Substitutions in a minibinder against a Caulobacteraceae methyltransferase domain protein

The starting design is a 90-residue minibinder built largely of strands and loops, and it has no reliably predicted position on its target. That target is a methyltransferase domain protein from Caulobacteraceae, possibly represented here by a single domain. All structures and outcomes are computed, and none comes from an assay.

Target sequence: MRALQDIQGLKFPDDYVIRHFYKTGLHNRKGHVLEVGCAAGNNLMLYADYGWQVTGVDILPEALAQARHNLGPDATLIEASADDGLPAGITQPVDVVLLPNVLCYLRDEGVAALAKAVCAHAAPGASLFVRTRLIDDYRYSKGEPAGPDSFILDTVETGEAGLFHRFYSRDALVDLITGAFGVVNPSIFHIRFDNHQAGQLIANNSDLVIWGEMAS

Starting design: MDVEIVVVYYDDVELLSLEVEVKEEDDKVKIKAKAKFKNLESGEVYEREAEIEVEKSEGVEVIYIFIDDGKLIVVVFSENGRPVGFVSAS

Here is the predicted structure of the unmutated complex.
């Protein structure tokens, strides 16, 4: 039985966050990175060790306490919900915005508010990173309908039972990222994978990773 | 030595071979990776070799090997989740 702190992604950066960092040359420069839904700060630790200014936002104070331990005193860590955009206290401009596995927990009006706030904080040419679940993910339709492509999940095997979840088609996500977030010429990666958790095969996971530079 | 190796490549790549050597000596950990891979869109076959040394005191725990854009990329993480090594071969 695996504990959450023993899962690879909870200890180390997301593999696509690592790819984004090196592929777009962020390891060769410095700036300010913002992560929304930063949890224990695993993605931000990559940036901090390369000398970036790091800001993390999360709703869970125990996650931020762990992030403070991991990142040290120089990180900016803010307890806030992303449902109403971004909290006060984020130094502008922001050069990189990381949204890994966060949009799927927001309703459409929350996503719109977040996009507006991100655009207001971002430097010209800031890099946006997004990872979220697609409509062909095995969880789609497993729970009570809660709006367009949205459900209150019943998937106990992932610990997500009772959680709101918004799934995206590829086209809907691309439209959101190029429209509301203002990304031009995005890089797009479709990830299909199977997980083994607690002796169970959890098949047909489907994510999209999309990143690129914001026009303004 | 108790090191995890994570290999990351995508739908546009066929990995033909990968050899990874992790060797402790004195105060260093030496990591050598050699890969042969094919870009499925162009049909081009690449051979790449990358080598990096890190201090043994860093406590190497995870080695990421990325195959991307005709490159072999090695990123080394310590037990605290900190990046302690990076090399790119093209």
């Amino acid at each position: 039985m695996r504990a959450l702190q023993d899962i690879q992604g909870l200890k180390f950066p997301d593999d696509y966050v690592i790819r984004h960092f090196y592929k777009t040359g962020l390891h060769n420069r410095k700036g300010h990175v913002l992560e929304v839904g930063c949890a224990a700060g695993n993605n931000l630790m990559l940036y901090a060790d390369y000398g970036w200014q790091v800001t993390g936002v999360d709703i869970l104070p125990e996650a931020l306490a762990q992030a403070r331990h991991n990142l040290g005193p120089d990180a900016t860590l803010i307890e806030a919900s992303a449902d109403d955009g971004l909290p006060a206290g984020i130094t502008q401009p922001v050069d990189v915005v990381l949204l890994p596995n966060v949009l799927c927990y927001l309703r459409d009006e929350g996503v719109a508010a977040l996009a507006k706030a991100v655009c207001a904080h971002a430097a010209p040419g800031a890099s946006l990173f997004v990872r979220t679940r697609l409509i062909d993910d095995y969880r789609y339709s497993k729970g009570e309908p809660a709006g367009p492509d949205s459900f209150i999940l019943d998937t106990v095997e992932t610990g997500e039972a009772g959680l709101f979840h918004r799934f995206y088609s590829r086209d809907a996500l691309v439209d959101l990222i190029t429209g509301a977030f203002g990304v031009v010429n995005p890089s797009i990666f479709h990830i299909r994978f199977d997980n083994h958790q607690a002796g169970q095969l959890i098949a047909n996971n489907s994510d999209l990773v999309i990143w690129g530079e914001m026009a303004s | 030595m108790d090191v995890e190796i994570v290999v990351v490549y995508y739908d546009d790549v066929e990995l033909l071979s990968l050899e990874v050597e992790v060797k402790e000596e004195d105060d260093k950990v030496k990591i050598k990776a050699k890969a042969k891979f094919k870009n499925l869109e162009s049909g081009e076959v690449y051979e790449r070799e990358a080598e990096i040394e890190v201090e043994k005191s860093e406590g190497v725990e995870v080695i990421y090997i990325f195959i991307d854009d005709g490159k072999l990329i090695v990123v080394v993480f310590s037990e605290n989740g900190r990046p302690v090594g990076f090399v790119s071969a093209s």

Each candidate is made from the template, meaning the best design so far, and is compared with it. Substitutions are always in the binder.

1. Lys71→Glu reverses a charge on the sixth strand, where the uncertain starting pose leaves the lysine without assignable contacts. Predicted affinity rises sharply, and the candidate becomes the template. The binder now has a defined position, with Glu71 forming a salt bridge to target Lys23. A likely explanation is that repulsion between two lysines has given way to attraction.

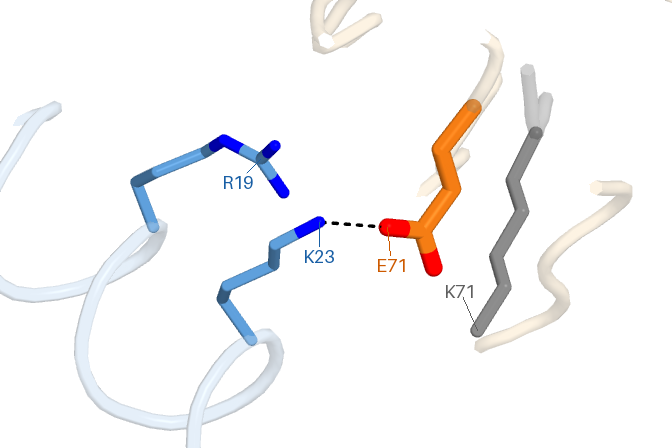
Lys71→Glu beside target Arg19 and Lys23, with the old side chain in gray, the new one in orange and target residues in blue. Only one of the repeated predictions is pictured each time, with dashes for its possible hydrogen bonds; a bond that most other predictions lack is treated as absent in the text.

2. Phe66→Trp enlarges a fifth-strand ring that rests against Ile18 and Arg19 on a target helix. The result is a large fall in predicted affinity. The binder can no longer be placed with confidence, which suggests that the space accommodating a phenyl ring cannot take the broader indole.

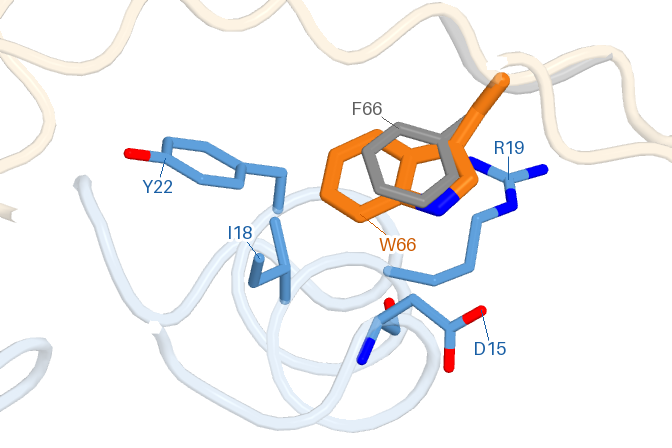
Phe66→Trp laid onto the template's pose, with target Asp15, Ile18, Arg19 and Tyr22.

3. Gly81→Tyr adds a ring at a loop position that only grazes target Phe12 and Asp49. Predicted affinity falls steeply. The tyrosine does lie against target Lys11 and Phe12, so its contacts alone do not explain the loss. Glycine permits backbone angles that other residues adopt poorly, and this loop may need them.

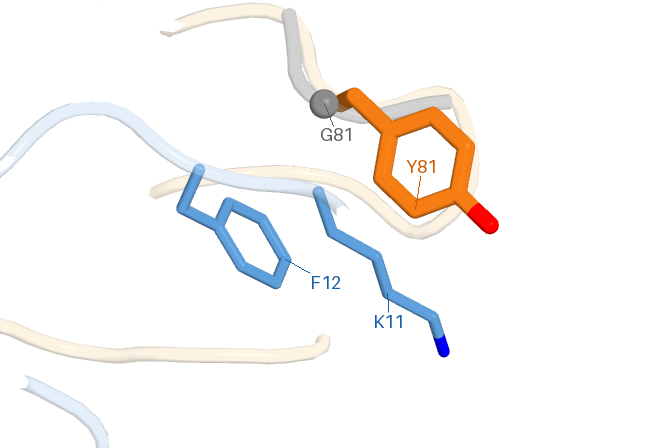
Gly81→Tyr with target Lys11 and Phe12.

4. Val62→Pro replaces a fifth-strand residue in contact with target Phe12. Predicted affinity falls far below that of the template, and no dependable pose remains. Valine suits an extended strand, whereas proline constrains the backbone and lacks an amide hydrogen. It probably distorts both the strand and the fit against Phe12.

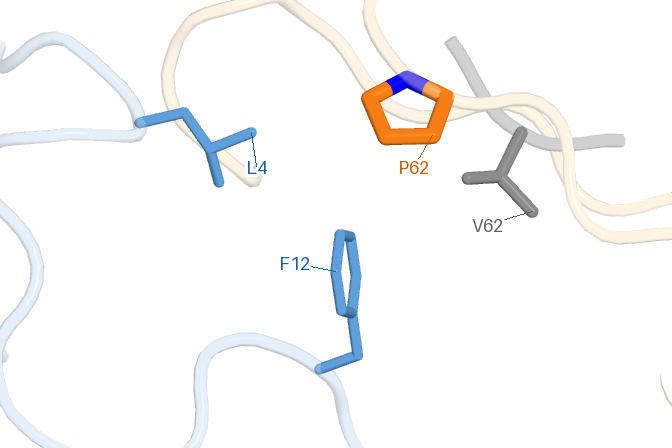
Val62→Pro with target Leu4 and Phe12.

5. Val6→Phe enlarges a first-strand side chain that has no consistent contact with the target. Predicted affinity falls. The phenylalanine finds no regular partner either, so the cause may be indirect, perhaps a disturbance of the binder's own packing.

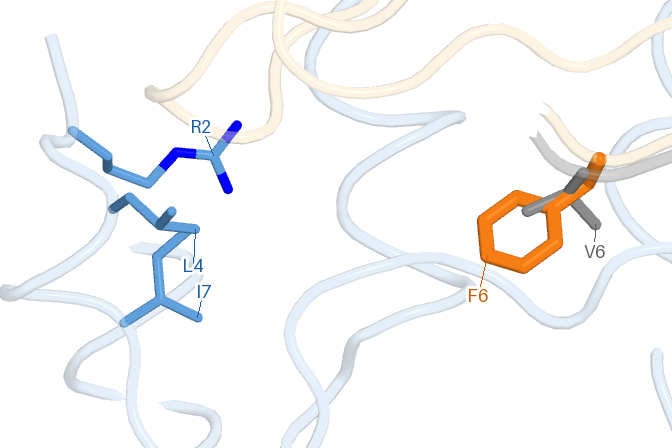
Val6→Phe with target Arg2, Leu4 and Ile7.

6. Phe66→Pro removes the aromatic side chain that covers target Ile18 and Arg19. There is a steep fall in predicted affinity, and the binder's placement becomes uncertain. Proline presumably sacrifices the ring's packing while disrupting the strand. Taken with the tryptophan result, this points to a site closely matched to phenylalanine.

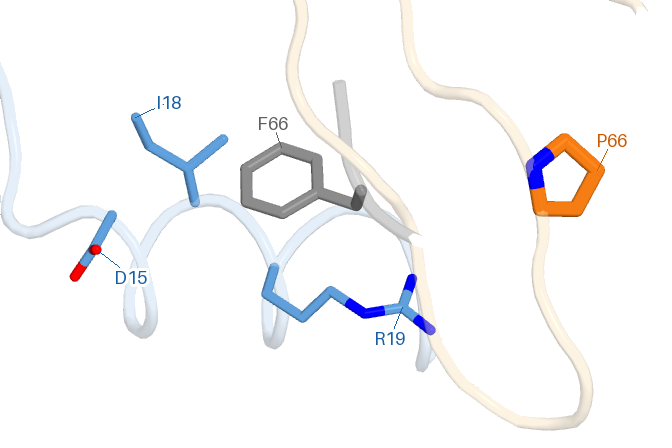
Phe66→Pro laid onto the template's pose, with target Asp15, Ile18 and Arg19.

7. Phe86→Ile alters the seventh strand where it meets target Tyr22 and His27. Predicted affinity falls heavily, leaving no well-defined complex. Hydrophobicity alone seems insufficient here: a flat ring can probably lie against these two aromatic residues in a way that a shorter, branched chain cannot.

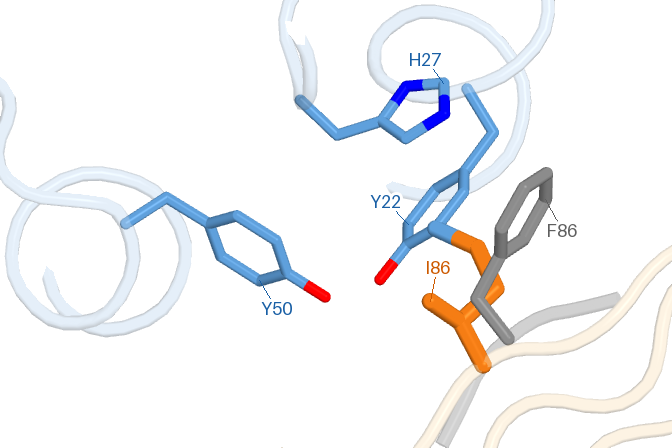
Phe86→Ile with target Tyr22, His27 and Tyr50.

8. Pro83→Thr changes a loop residue nestled against target Leu46, Asp49 and Tyr50. Predicted affinity is essentially unchanged, and the template keeps proline. Threonine touches the same three residues and adds hydrogen bonding to Asp49, partly through the backbone. These polar contacts may compensate for the loss of proline's rigidity.

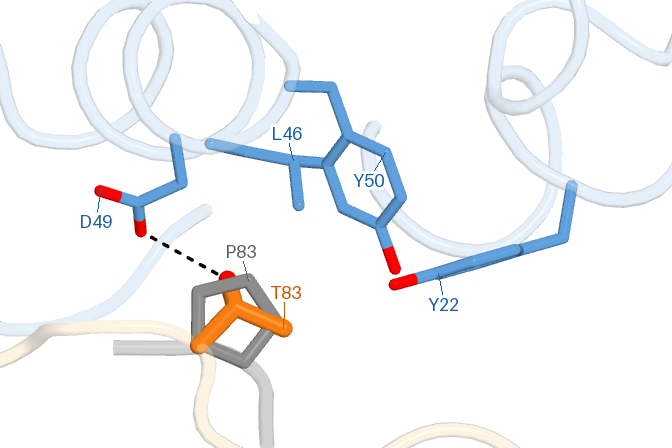
Pro83→Thr with target Tyr22, Leu46, Asp49 and Tyr50.

9. Tyr10→Ser shortens a loop side chain that leans on target Tyr16 and Phe189 and hydrogen-bonds to Arg19. A large rise in predicted affinity makes this the new template, which also carries Glu71. Ser10 still touches Phe189 and makes a backbone hydrogen bond with Tyr16, while binder Phe66 gains contact with target Asp15. The bulky tyrosine, despite its own contacts, may have kept the surrounding surfaces from seating fully.

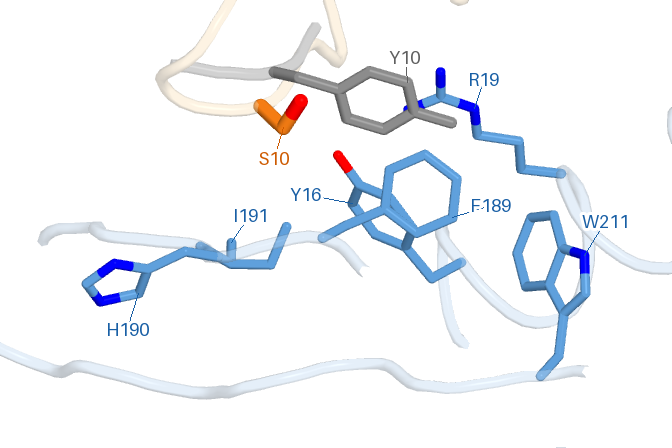
Tyr10→Ser with target residues including Tyr16, Arg19, Phe189 and His190.

10. Glu71→Trp exchanges the carboxylate paired with target Lys23 for a large neutral ring. Predicted affinity falls sharply. Trp71 lies against Lys23, as binder Ile73 now does, but the salt bridge from position 71 is gone. Since glutamate outperforms both lysine and tryptophan, negative charge appears to matter more here than surface coverage.

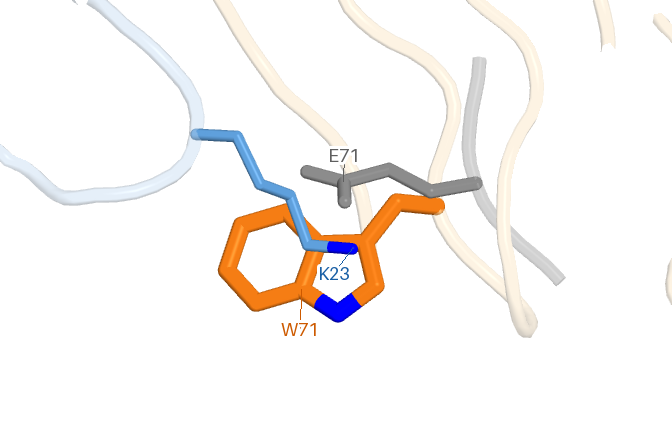
Glu71→Trp with target Lys23.

11. Asp68→Ser removes a fifth-strand charge that sits against target Arg19 and Lys23 and forms salt bridges with both. Predicted affinity holds about level, so aspartate stays. Serine hydrogen-bonds to Arg19, and this bond, with Glu71 still nearby, may cushion the loss of charge.

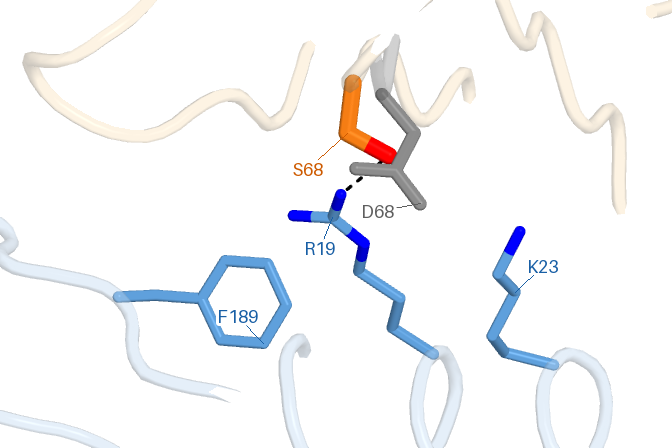
Asp68→Ser with target Arg19, Lys23 and Phe189.

12. Val62→Trp puts a much larger side chain where valine touches target Phe12. The fall in predicted affinity is large. Tryptophan still meets Phe12, but neighbouring binder Glu61 loses both its contact with that ring and its salt bridge to target Lys11. Farther away, binder Asp68 gives up its bridge to target Lys23 and gains hydrogen bonds to Tyr16 and Arg19. The extra bulk seems to force adjustments across the interface.

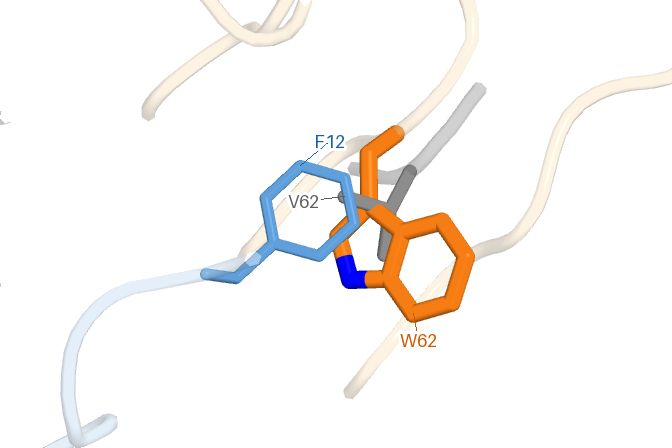
Val62→Trp with target Phe12.

13. Glu79→His alters a loop residue that touches target Leu4 and shares a backbone hydrogen bond with target Lys11. Little changes in predicted affinity, and the substitution is not carried forward. Histidine keeps the hydrogen bond but not the Leu4 contact, while binder Asp69 gains a salt bridge to target Lys23. The side chain at position 79 may contribute less than the loop's backbone does.

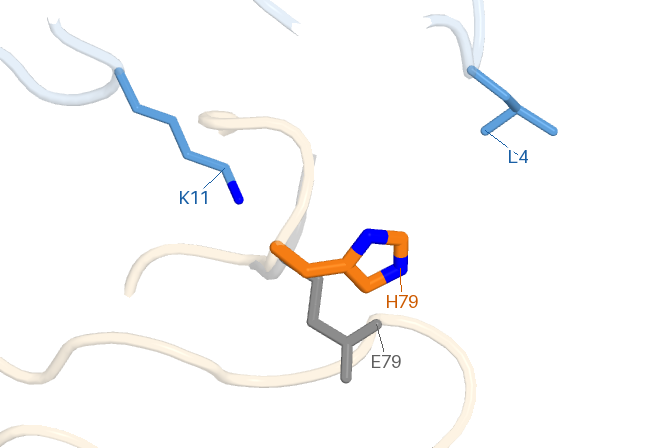
Glu79→His with target Leu4 and Lys11.

14. Arg82→Ala truncates a loop side chain that brushes target Arg2 and Asp49. Predicted affinity stays much the same, and arginine is retained. Alanine has equally faint contact with both, and binder Asn80 comes to rest against Arg2. Arginine's attraction to Asp49 and repulsion from Arg2 may be weak or may roughly cancel.

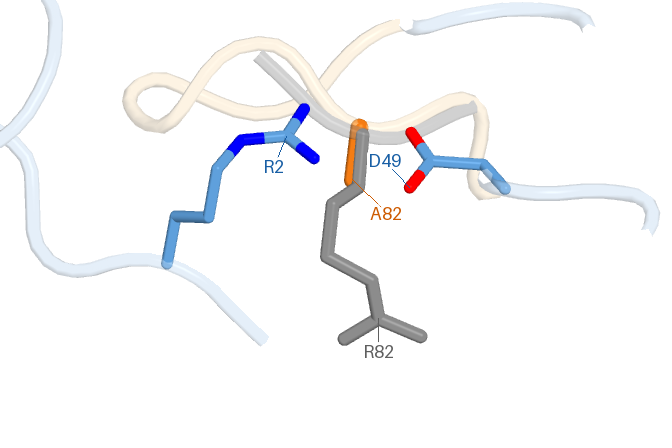
Arg82→Ala with target Arg2 and Asp49.

15. Ile73→Asp introduces a charge on the sixth strand, where isoleucine scarcely reaches target Lys23. Predicted affinity rises, and Asp73 joins Ser10 and Glu71 in the template. The aspartate lies against target Arg19 and forms a salt bridge with it, probably the main source of the gain. Elsewhere, binder Asp11, Asp68 and Asp69 gain contacts with target Arg192, Phe189 and Lys23, respectively. The bonds from binder Glu61 and Glu79 to target Lys11 are lost, as is the packing of Asp68 against Arg19.

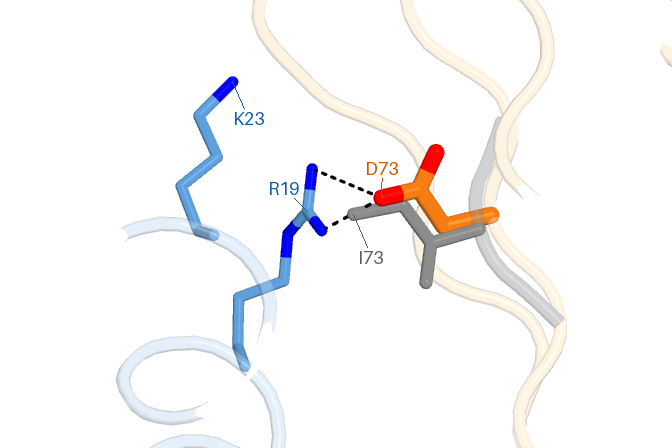
Ile73→Asp with target Arg19 and Lys23.

16. Val8→Lys places a long, basic side chain on the first strand, where valine fits against target Asp15 and Tyr16. Predicted affinity falls by a wide margin. Lysine forms a salt bridge with Asp15 but leaves Tyr16. In the adjoining binder loop, Ser10 loses its hold on target Tyr16 and Phe189, and Asp11 no longer rests against target Arg192. The new ion pair apparently cannot repay the loss of this close fit.

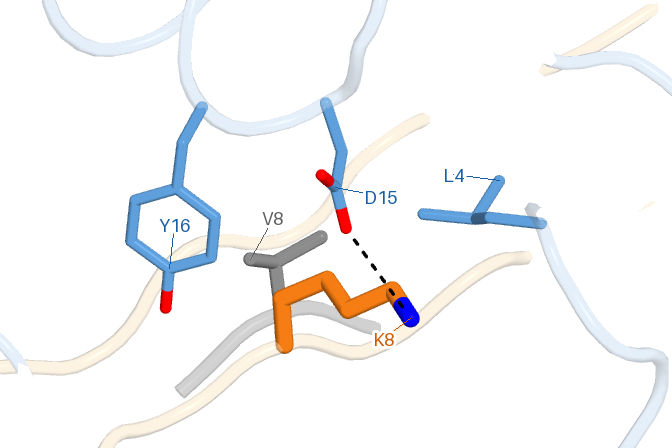
Val8→Lys with target Leu4, Asp15 and Tyr16.

17. Pro83→Val puts a branched hydrocarbon in the loop that meets target Leu46, Asp49 and Tyr50. A sharp fall in predicted affinity follows. Valine keeps Leu46 but trades the other two for target Tyr22, although binder Arg82 now lies against Asp49. Binder Ser10 loses target Tyr16 and Phe189, and binder Asp11 loses its backbone hydrogen bond to target His190. Threonine, similar in shape, is tolerated, so this position may need either proline's rigidity or a hydroxyl that can engage Asp49.

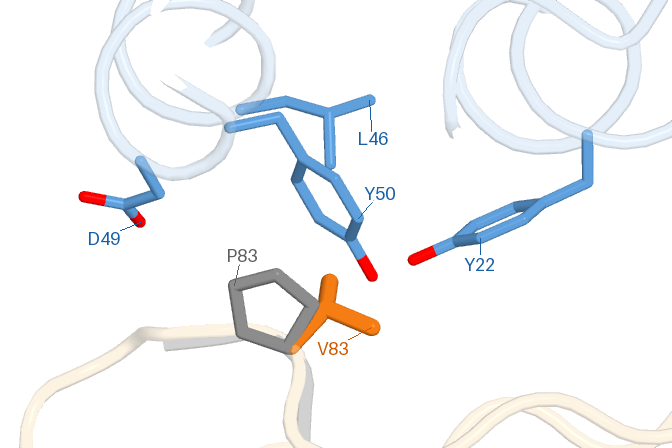
Pro83→Val with target Tyr22, Leu46, Asp49 and Tyr50.

18. Tyr64→Trp widens a fifth-strand ring lying over target Asp15 and Ile18. Predicted affinity falls greatly. Tryptophan keeps both partners and adds target Phe12, but the whole binder shifts. New contacts form with target Met1, Lys23 and Asp49, while binder Val8 leaves Asp15 and Tyr16, and binder Ser10 loses its hydrogen bond to Tyr16. The larger ring probably fits only by displacing the binder into a poorer arrangement.

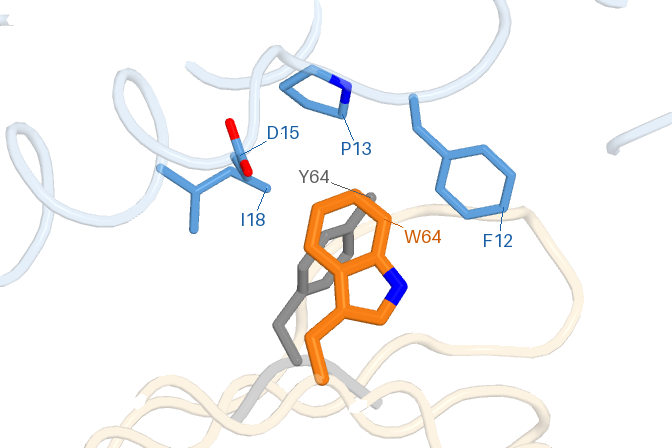
Tyr64→Trp with target Phe12, Pro13, Asp15 and Ile18.

The best design is candidate 15, which carries Tyr10→Ser + Lys71→Glu + Ile73→Asp. Its predicted affinity is far above that of the starting design, and its interface is modelled with confidence.

Final design: MDVEIVVVYSDDVELLSLEVEVKEEDDKVKIKAKAKFKNLESGEVYEREAEIEVEKSEGVEVIYIFIDDGELDVVVFSENGRPVGFVSAS

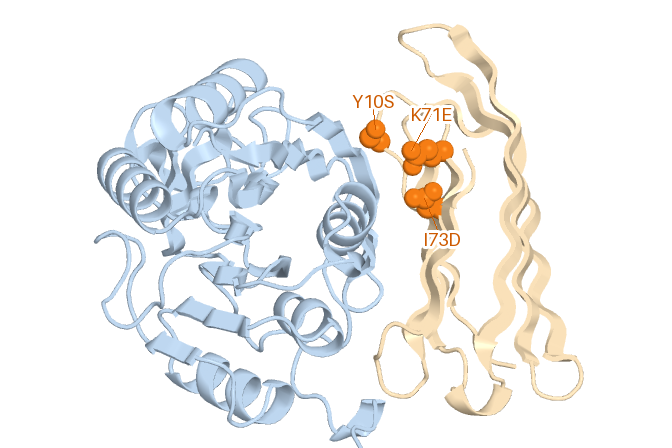
The whole final complex, with the target in pale blue, the binder in pale orange and the side chains that differ from the start as orange spheres.

Against this target, the predictions favor an acidic patch facing target Arg19 and Lys23. Binder Glu71 and Asp73 each raise predicted affinity, and in the final complex Glu71 bridges both basic residues while Asp73 pairs with Arg19. Binder Asp68 and Asp69 complete the patch, although serine serves about as well at position 68 when tested before Asp73 is present.

Beside these charges, the predictions favor closely sized nonpolar and aromatic side chains. Binder Val62 meets target Phe12, binder Tyr64 and Phe66 cover target Asp15 and Ile18, and binder Phe86 lies against target Tyr22 and His27. Binder Val75 and Phe77 extend this surface but are untested. Near target Tyr16, compact residues are preferred, with valine at binder position 8 and serine at 10, next to the contacts of binder Asp11 with target His190 and Arg192. Binder position 83 accepts proline or threonine against target Leu46, Asp49 and Tyr50, and positions 79 and 82 tolerate the substitutions tried.

The predictions disfavor tryptophan at binder positions 62, 64, 66 and 71, proline at 62 and 66, and lysine at 8 and 71. They also weigh against the aromatic rings tried at 6, 10 and 81, valine at 83 and isoleucine at 86. An added local contact tends to bring no predicted benefit when it unseats the rest of the interface.